Changing a minibinder against a ChsH2 OB-fold protein

The target is a ChsH2 C-terminal OB-fold domain-containing protein from Myxococcia.

Target sequence: MSSRANDENGDEANEPVTLLRTPISLDYDYSAGQSASLFLRAIAEGKLLGQRCPVDGRVYFPSRGACPQHGVTFGDEVVELPDKGTIVTFSIVRVPAESIPLELPYVTVNVLLDGADTILMHVLDAKLEDVHMGMRVQAVWKPKAEWTTSTGNIIYFQPIDEPDADYDSYKEHI

Starting binder, our first reference: DESGKYGYVIQNLPRPSPDEPPKYIIFLFLDGKIYVVKVSRDKDKSVIFEVLGRKFILDKYFNIIEI

In silico complex, binder last:
Amino acid sequence: MSSRANDENGDEANEPVTLLRTPISLDYDYSAGQSASLFLRAIAEGKLLGQRCPVDGRVYFPSRGACPQHGVTFGDEVVELPDKGTIVTFSIVRVPAESIPLELPYVTVNVLLDGADTILMHVLDAKLEDVHMGMRVQAVWKPKAEWTTSTGNIIYFQPIDEPDADYDSYKEHI
Amino acid sequence: DESGKYGYVIQNLPRPSPDEPPKYIIFLFLDGKIYVVKVSRDKDKSVIFEVLGRKFILDKYFNIIEI
Repeated sequence: MSSRANDENGDEANEPVTLLRTPISLDYDYSAGQSASLFLRAIAEGKLLGQRCPVDGRVYFPSRGACPQHGVTFGDEVVELPDKGTIVTFSIVRVPAESIPLELPYVTVNVLLDGADTILMHVLDAKLEDVHMGMRVQAVWKPKAEWTTSTGNIIYFQPIDEPDADYDSYKEHI
Repeated sequence: DESGKYGYVIQNLPRPSPDEPPKYIIFLFLDGKIYVVKVSRDKDKSVIFEVLGRKFILDKYFNIIEI
């Protein structure tokens, strides 16, 4: 669930909210099953595997084992995805939390991996003034010896020297 | 390590067009409470907003500074 901000009044706020959600769980478990095991074993080997919906061809990463748009179980078609992508949205976080060992401020991002049709939430290492929608990024991985069955094998994403992605290529994911 | 004396989260908001100025939701932590403000800020510019009659600047480095 993303953060709620239903009571917006332009440039002023005089009433507090009672709930703030942050997208900081980078290794939230997938539902149990063969599909989740396939992805986890693949990421332990440095591979990012998406699943293609048999109805509309969309590539989901990570996946829940069924297409959320059509309710059908994903078949056997997997797609190996590169570790490059586009930042769709981001947040700057300057709030300490005991469960998060990141130095403040840190940047969380929704990354659309090339070839995927869903977002991956992670962190970005970039100068704050450079962070923007559409910037091209690539994963930075832990040393291979440390890889486990976790998206935490990717330490963070970092900017790469490519032009911003075309807005139409990611706008539906905003 | 922060000298601002308050915490915050700034979230990038969707745009209908990339030609529009970026918009953000600011979640500002003041006195144990969270206040929410939407702002628009052109790149390389600052924007002023208010919480409880107090004025703040959001600068291009995503710092929030009370003025």

All structures and binding effects here are computed, not measured, and may be mistaken.

Would N12D + F27Y be a step backward for this binder? Its N12 pairs backbones with target F90 and rests against F90 and M133, while its F27 lies against target L20. No, the prediction is more like standing still, and the reference stays. D12 holds F90 but loses M133, and Y27 makes no lasting contact. Those two lost contacts seem dispensable here.

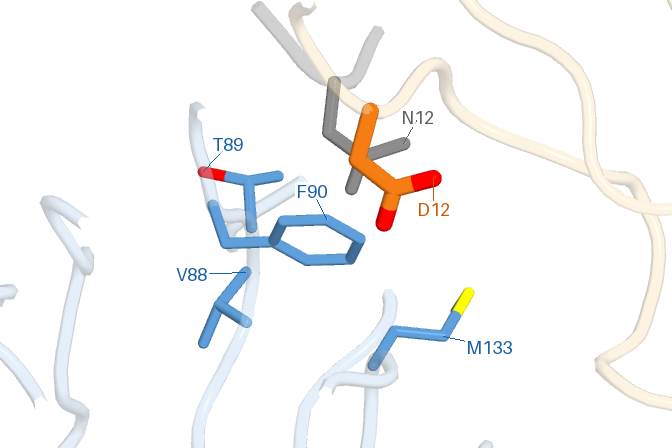
N12D beside target V88, T89, F90 and M133, with the old side chain gray, the new one orange and target residues blue. Dashes in these pictures mark polar contacts in a single prediction; the description keeps to bonds found in a majority of the models.

Would you keep P18F + V51W or drop it? The binder's loop residue P18 sits against target Y167, and V51, in strand 4, grazes target N14. Drop it; predicted binding suffers. F18 still meets Y167, but W51 finds no stable partner and the binder shifts. Added bulk may disturb the fit, though we cannot say at which site.

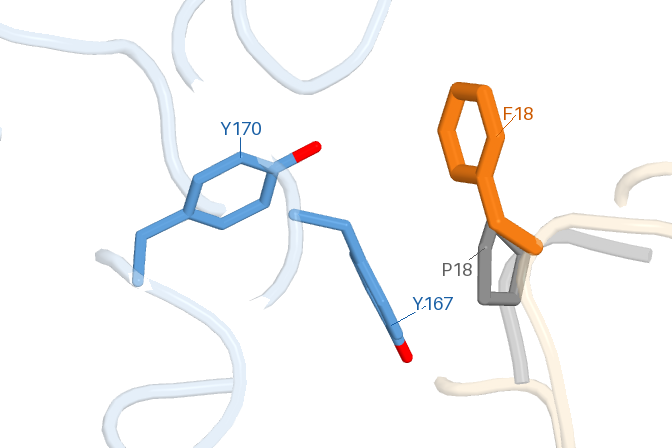
P18F with target Y167 and Y170.

Would N12L + K38V count as affinity maturation? Binder N12, in strand 1, contacts target F90 and M133, and K38, in strand 3, just reaches target D11. No, predicted affinity stays flat. L12 keeps both partners and adds packing and a backbone hydrogen bond with target T89, while V38 loses touch. Leucine and aspartate both preserve the backbone pairing with F90, which may explain the tolerance at position 12.

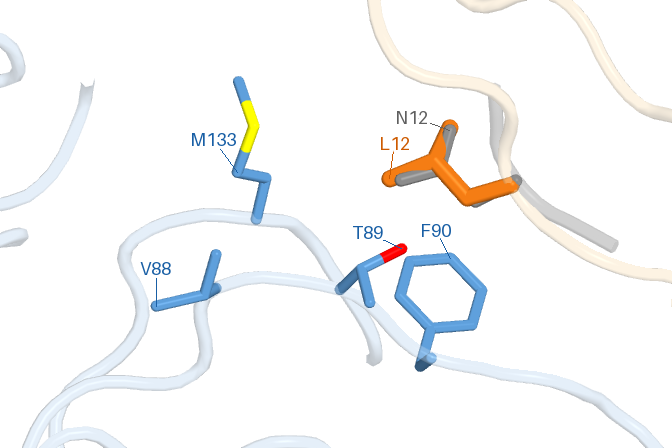
N12L with target V88, T89, F90 and M133.

Would Y8F set the binder back? Its Y8, in strand 1, pairs backbones with target R94, packs against it and makes a further hydrogen bond to it. No, this is a predicted step forward, and it becomes the reference. F8 gives up that further bond, keeps the rest and also reaches target I92. Removing the hydroxyl plausibly lets the ring settle against this nonpolar side chain.

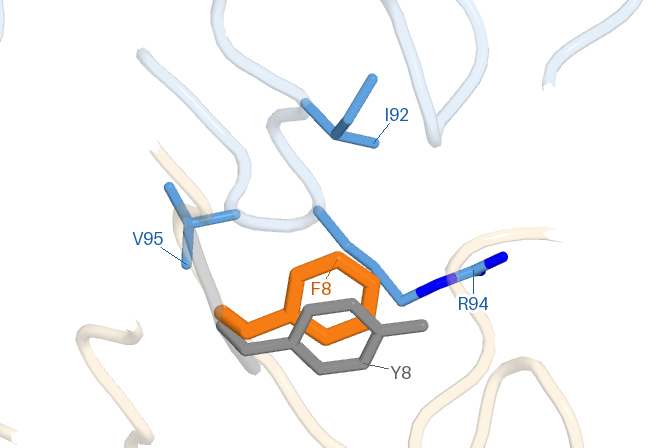
Y8F with target I92, R94 and V95.

Binder F62, in strand 6, nestles against target F90, I92 and L128. Would you keep F62L? Drop it; modelled binding suffers badly. Leucine retains F90 and I92 but misses L128, and binder Y24 loses its own contact with F90. This hydrophobic patch appears to need the reach and broad face of a ring.

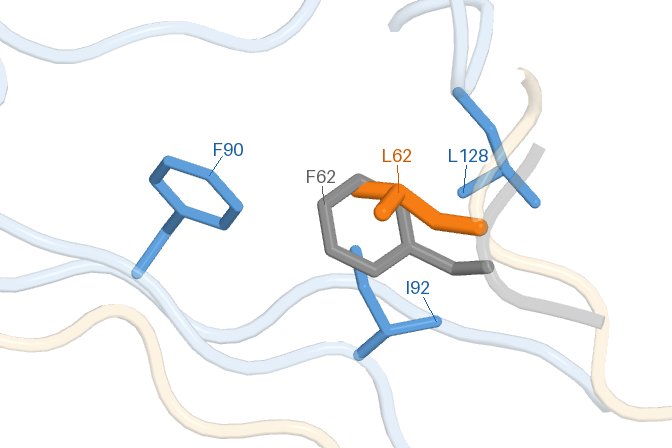
F62L with target F90, I92 and L128.

Would Y6R + F49K mature affinity? Binder Y6, in a loop, only brushes target R94, as F49, in strand 4, does target G10. No, predicted affinity erodes sharply. R6 still brushes R94, K49 has no lasting contact, and the binder moves, taking its F27 and F29 off target L20 and its K33 off target P16. A positive charge near R94 could be responsible, as could the loss of aromatic support within the binder.

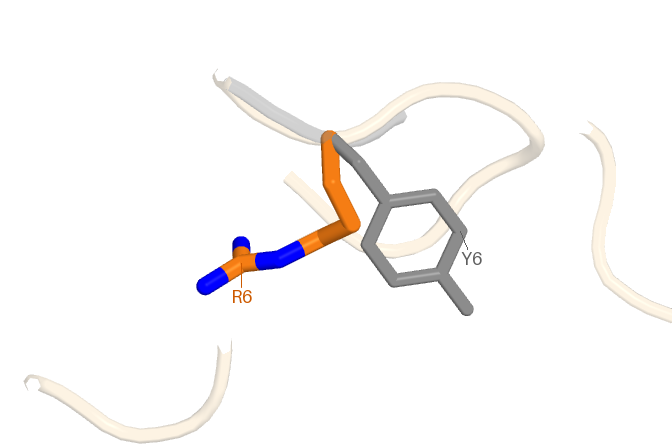
Y6R, with no target residue near enough to draw.

Is K38R + V51A a step backward? In the current reference, binder K38 pairs backbones with target G10, and V51 lightly touches target A13 and N14. Yes, computed binding worsens. Neither new residue holds the target, and the binder shifts, shedding those same contacts with target L20 and P16. Both candidates altering V51 have fared worse, hinting that it helps seat the binder, but neither isolates it.

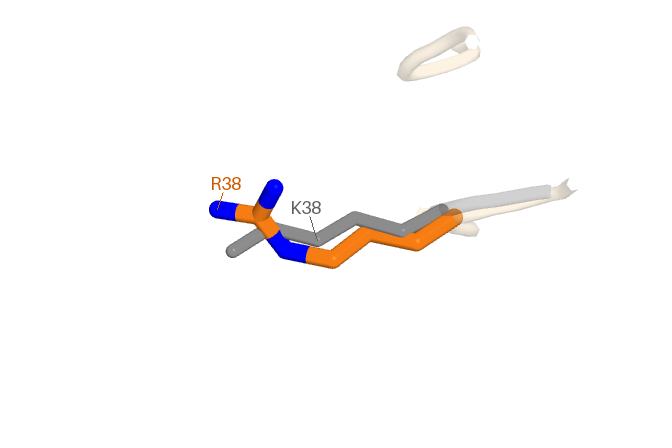
K38R, with no target residue within drawing range.

Would you keep or drop R15Q, at a binder loop residue that makes a backbone hydrogen bond to target Y167? Either way; predicted binding hardly moves, so the reference stands. Q15 preserves the bond and meets target M133, while binder N12 lets M133 go. It looks like an even trade.

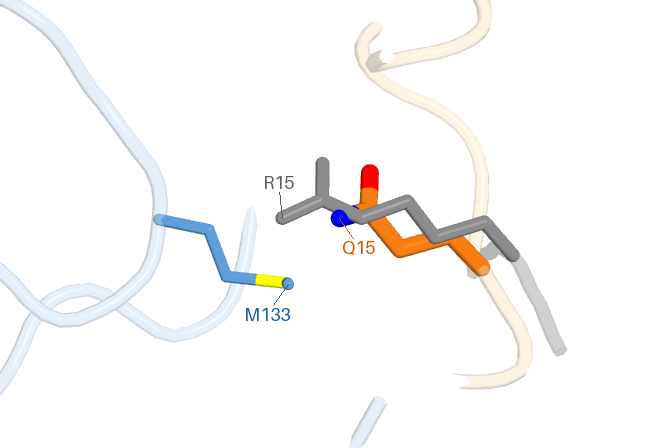
R15Q with target M133.

Would I10V + Y35H be considered affinity-maturing? Binder I10 both packs and pairs backbones with target I92, and Y35, in strand 3, lies along the target loop from A13 to P16. No, modelled affinity stays level. V10 keeps only the backbone pairing and H35 disengages. The binder shifts, losing its F29 and K33 contacts and the backbone bond between its I34 and target V17. The contacts do not explain why so much loss costs so little.

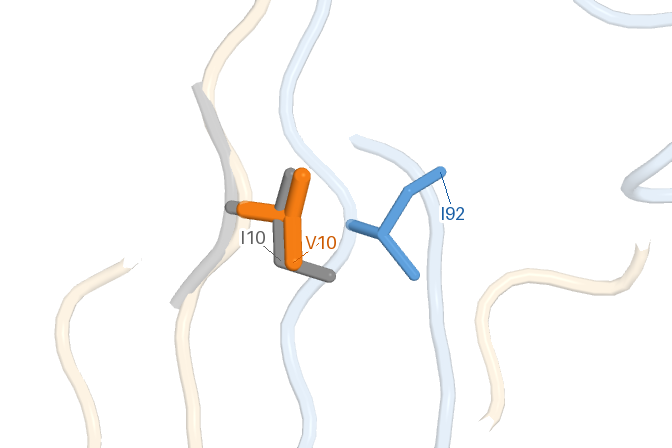
I10V with target I92, the old binder overlaid on the new pose.

Would Y35I + V39S lose ground? Binder Y35 covers that same target loop, and V39, further along strand 3, skims target G10. Yes, predicted binding worsens greatly. Neither replacement stays in contact, and the binder's F27, F29 and K33 slip from target L20 and P16 as it moves. Since losing the Y35 contacts was tolerated with histidine, the cause may be isoleucine's branched shape or a strand weakened by serine.

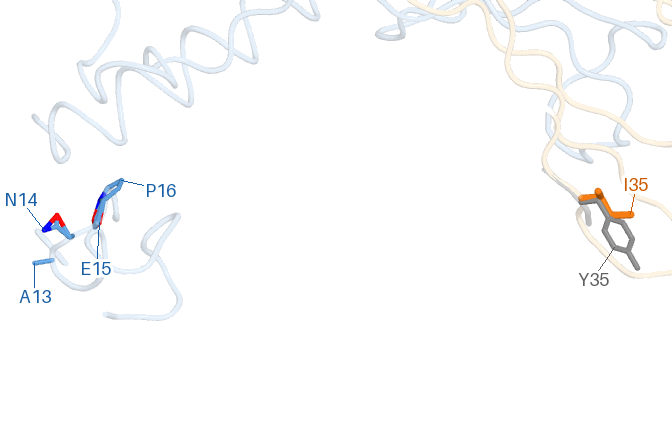
Y35I with target A13, N14, E15 and P16.

Is P16M + F49H one to keep? The binder's loop residue P16 has only a glancing contact with target Y167, as does its F49 with target G10. Drop it; the prediction is far worse. This candidate cannot be placed reliably on the target, so its contacts are unknown. The proline's stiffness or the phenylalanine's nonpolar bulk may help hold the binder in shape.

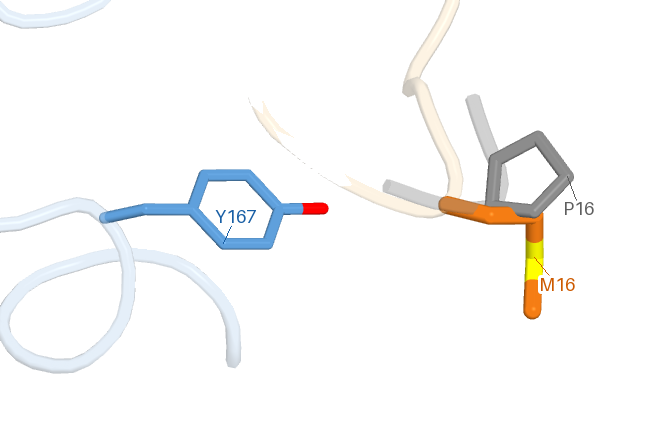
P16M with target Y167, the candidate overlaid on the reference pose.

Binder Q11, in strand 1, scarcely meets target F90 and S91. Would Q11W mature affinity? No, it severely erodes predicted affinity. W11 touches the same residues just as faintly, so the contacts offer no explanation. Perhaps a large ring is hard to accommodate beside the paired strands.

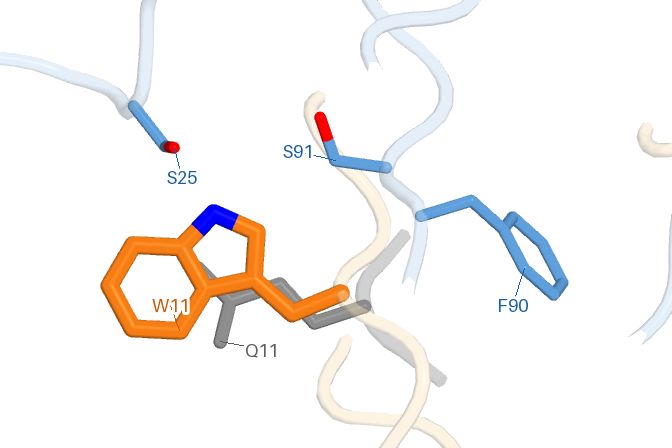
Q11W with target S25, F90 and S91.

Would F29Y be a step backward, given that binder F29, in strand 2, leans on target L20 and V95? No, by prediction we stand still. Y29 keeps V95 and loses L20. A hydroxyl may suit that leucine poorly, but apparently at little cost.

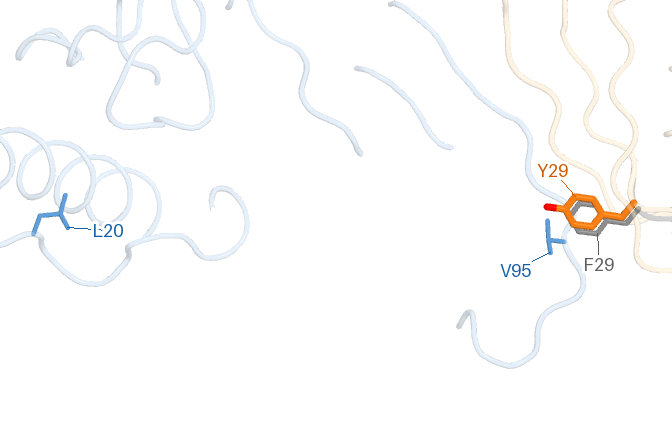
F29Y with target L20 and V95.

Would you keep G7D + R15Q or drop it? In the binder's loops, G7 grazes target R94 and V95, and R15 has its backbone bond to target Y167. Keep it; predicted binding improves, and this becomes the reference, with Y8F retained. D7 lightly touches target R94, V95 and P96, while Q15 keeps the bond and again takes over target M133 from binder N12. R15Q alone was neutral, which points to G7D or to the combination. Aspartate might complement the positive R94 or restrain the loop, although no salt bridge appears.

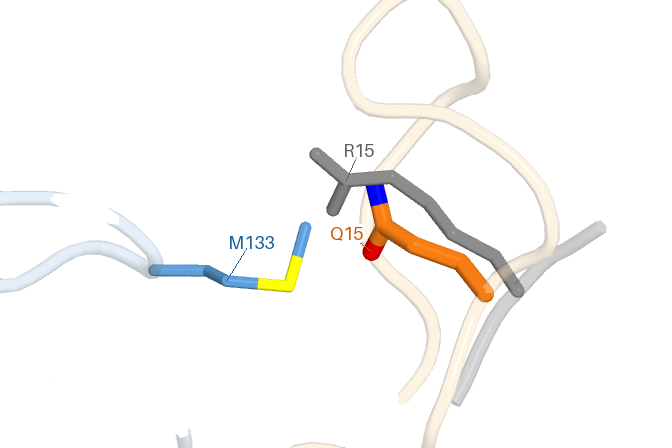
R15Q beside target M133.

Would Q15V be a maturing change, now that binder Q15 rests on target M133 and bonds to Y167? No, expected affinity stays flat. V15 keeps the backbone bond, and M133 returns to binder N12. Arginine, glutamine and valine all support that bond, so the side chain seems secondary.

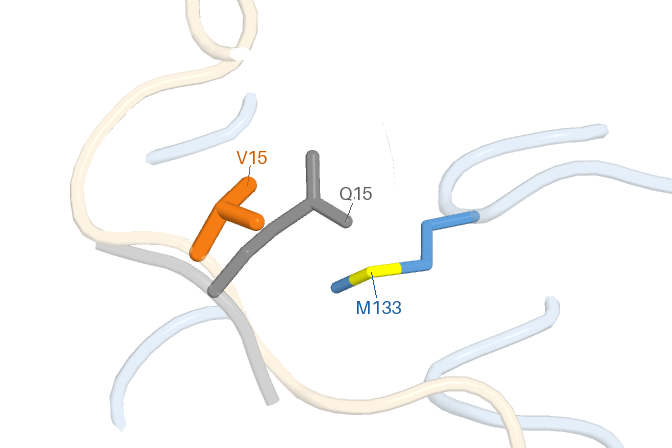
Q15V with target M133.

Binder V36, in strand 3, sits against target V17. Would V36R be a setback? No, computed binding is about the same. R36 still meets V17, probably because the hydrocarbon stem of arginine can stand in for valine.

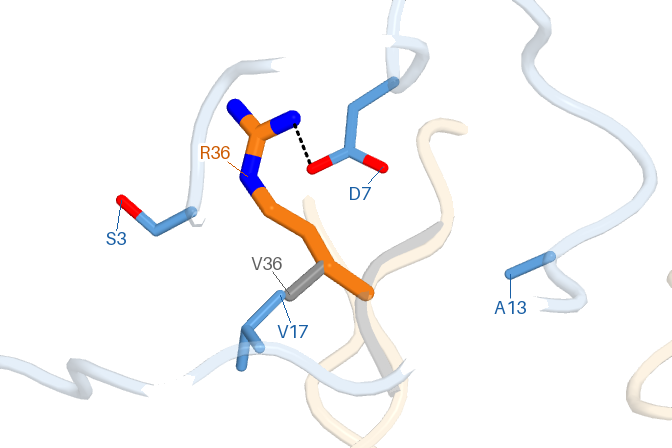
V36R with target S3, D7, A13 and V17.

Would you hold on to K5E + L28F? Binder K5 puts a positive loop charge near target R94, and L28, in strand 2, has no regular target partner. Either way; predicted binding is much the same, and the reference stays. E5 forms a salt bridge with R94, and F28 remains out of contact. Binder V37 gains target D11, but binder I10 loses its packing against target I92. These effects may cancel, and salt bridges exposed to water often add little.

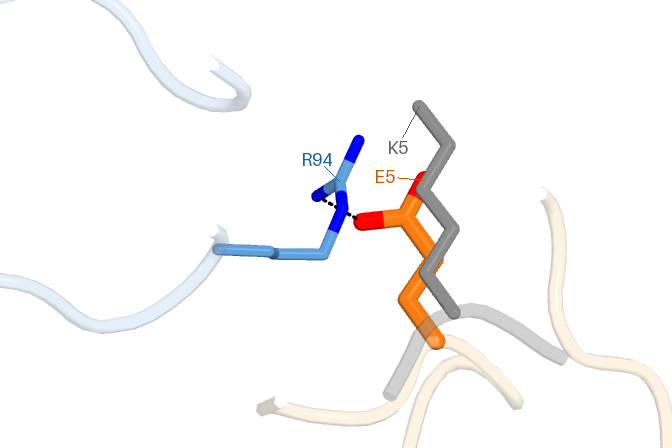
K5E with target R94.

Would F49Y + L52F mature affinity? Binder F49 now brushes target D11, while loop residue L52 pairs backbones with target A13 and rests on N14. No, predicted affinity erodes. Y49 has no stable contact, and F52 stays on N14, bonding to it instead of A13. Binder F62 and N63 gain hydrogen bonds to target R94, but binder F8 stops packing against it. The new bonds may not repay the lost fit.

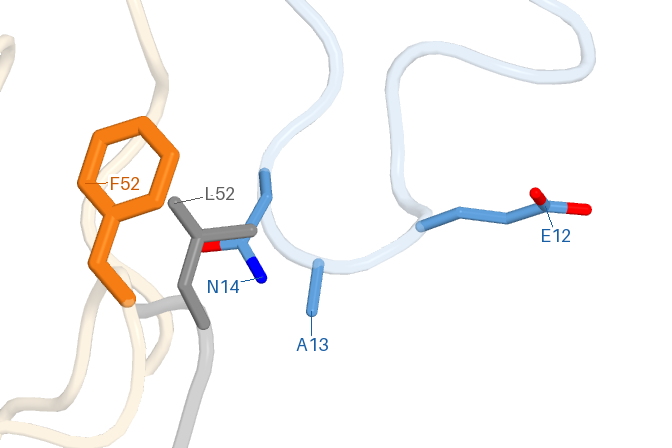
L52F with target E12, A13 and N14.

The best design overall carries G7D + Y8F + R15Q. It is predicted to bind better than the start, with a confidently modelled interface.

Final sequence: DESGKYDFVIQNLPQPSPDEPPKYIIFLFLDGKIYVVKVSRDKDKSVIFEVLGRKFILDKYFNIIEI

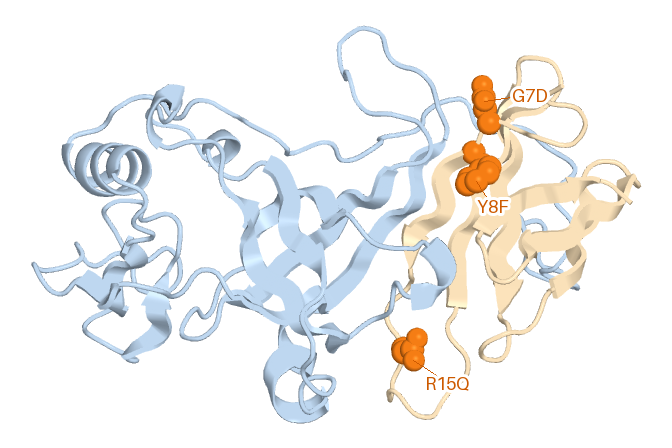
The final complex, with the target pale blue, the binder pale orange and side chains that differ from the start as orange spheres.

So what does this target want? The predictions favor a binder strand whose positions 8, 10 and 12 pair backbones with target R94, I92 and F90. They favor phenylalanine over tyrosine at binder position 8, and over leucine at 62, where the ring spans target F90, I92 and L128. They also favor aspartate at 7 together with glutamine at 15. Binder residues 33 to 36 and L52 line the target loop from A13 to V17, with the binder's F27 and F29 on nearby L20, and there is latitude in the side chains at binder positions 12, 15, 29 and 36.

The predictions argue against leucine at binder position 62 and tryptophan at 11. They also counsel keeping the binder's nonpolar F49 and V51: every candidate altering either fares worse, though always with a second change alongside. A residue that hardly meets the target is not necessarily free to change.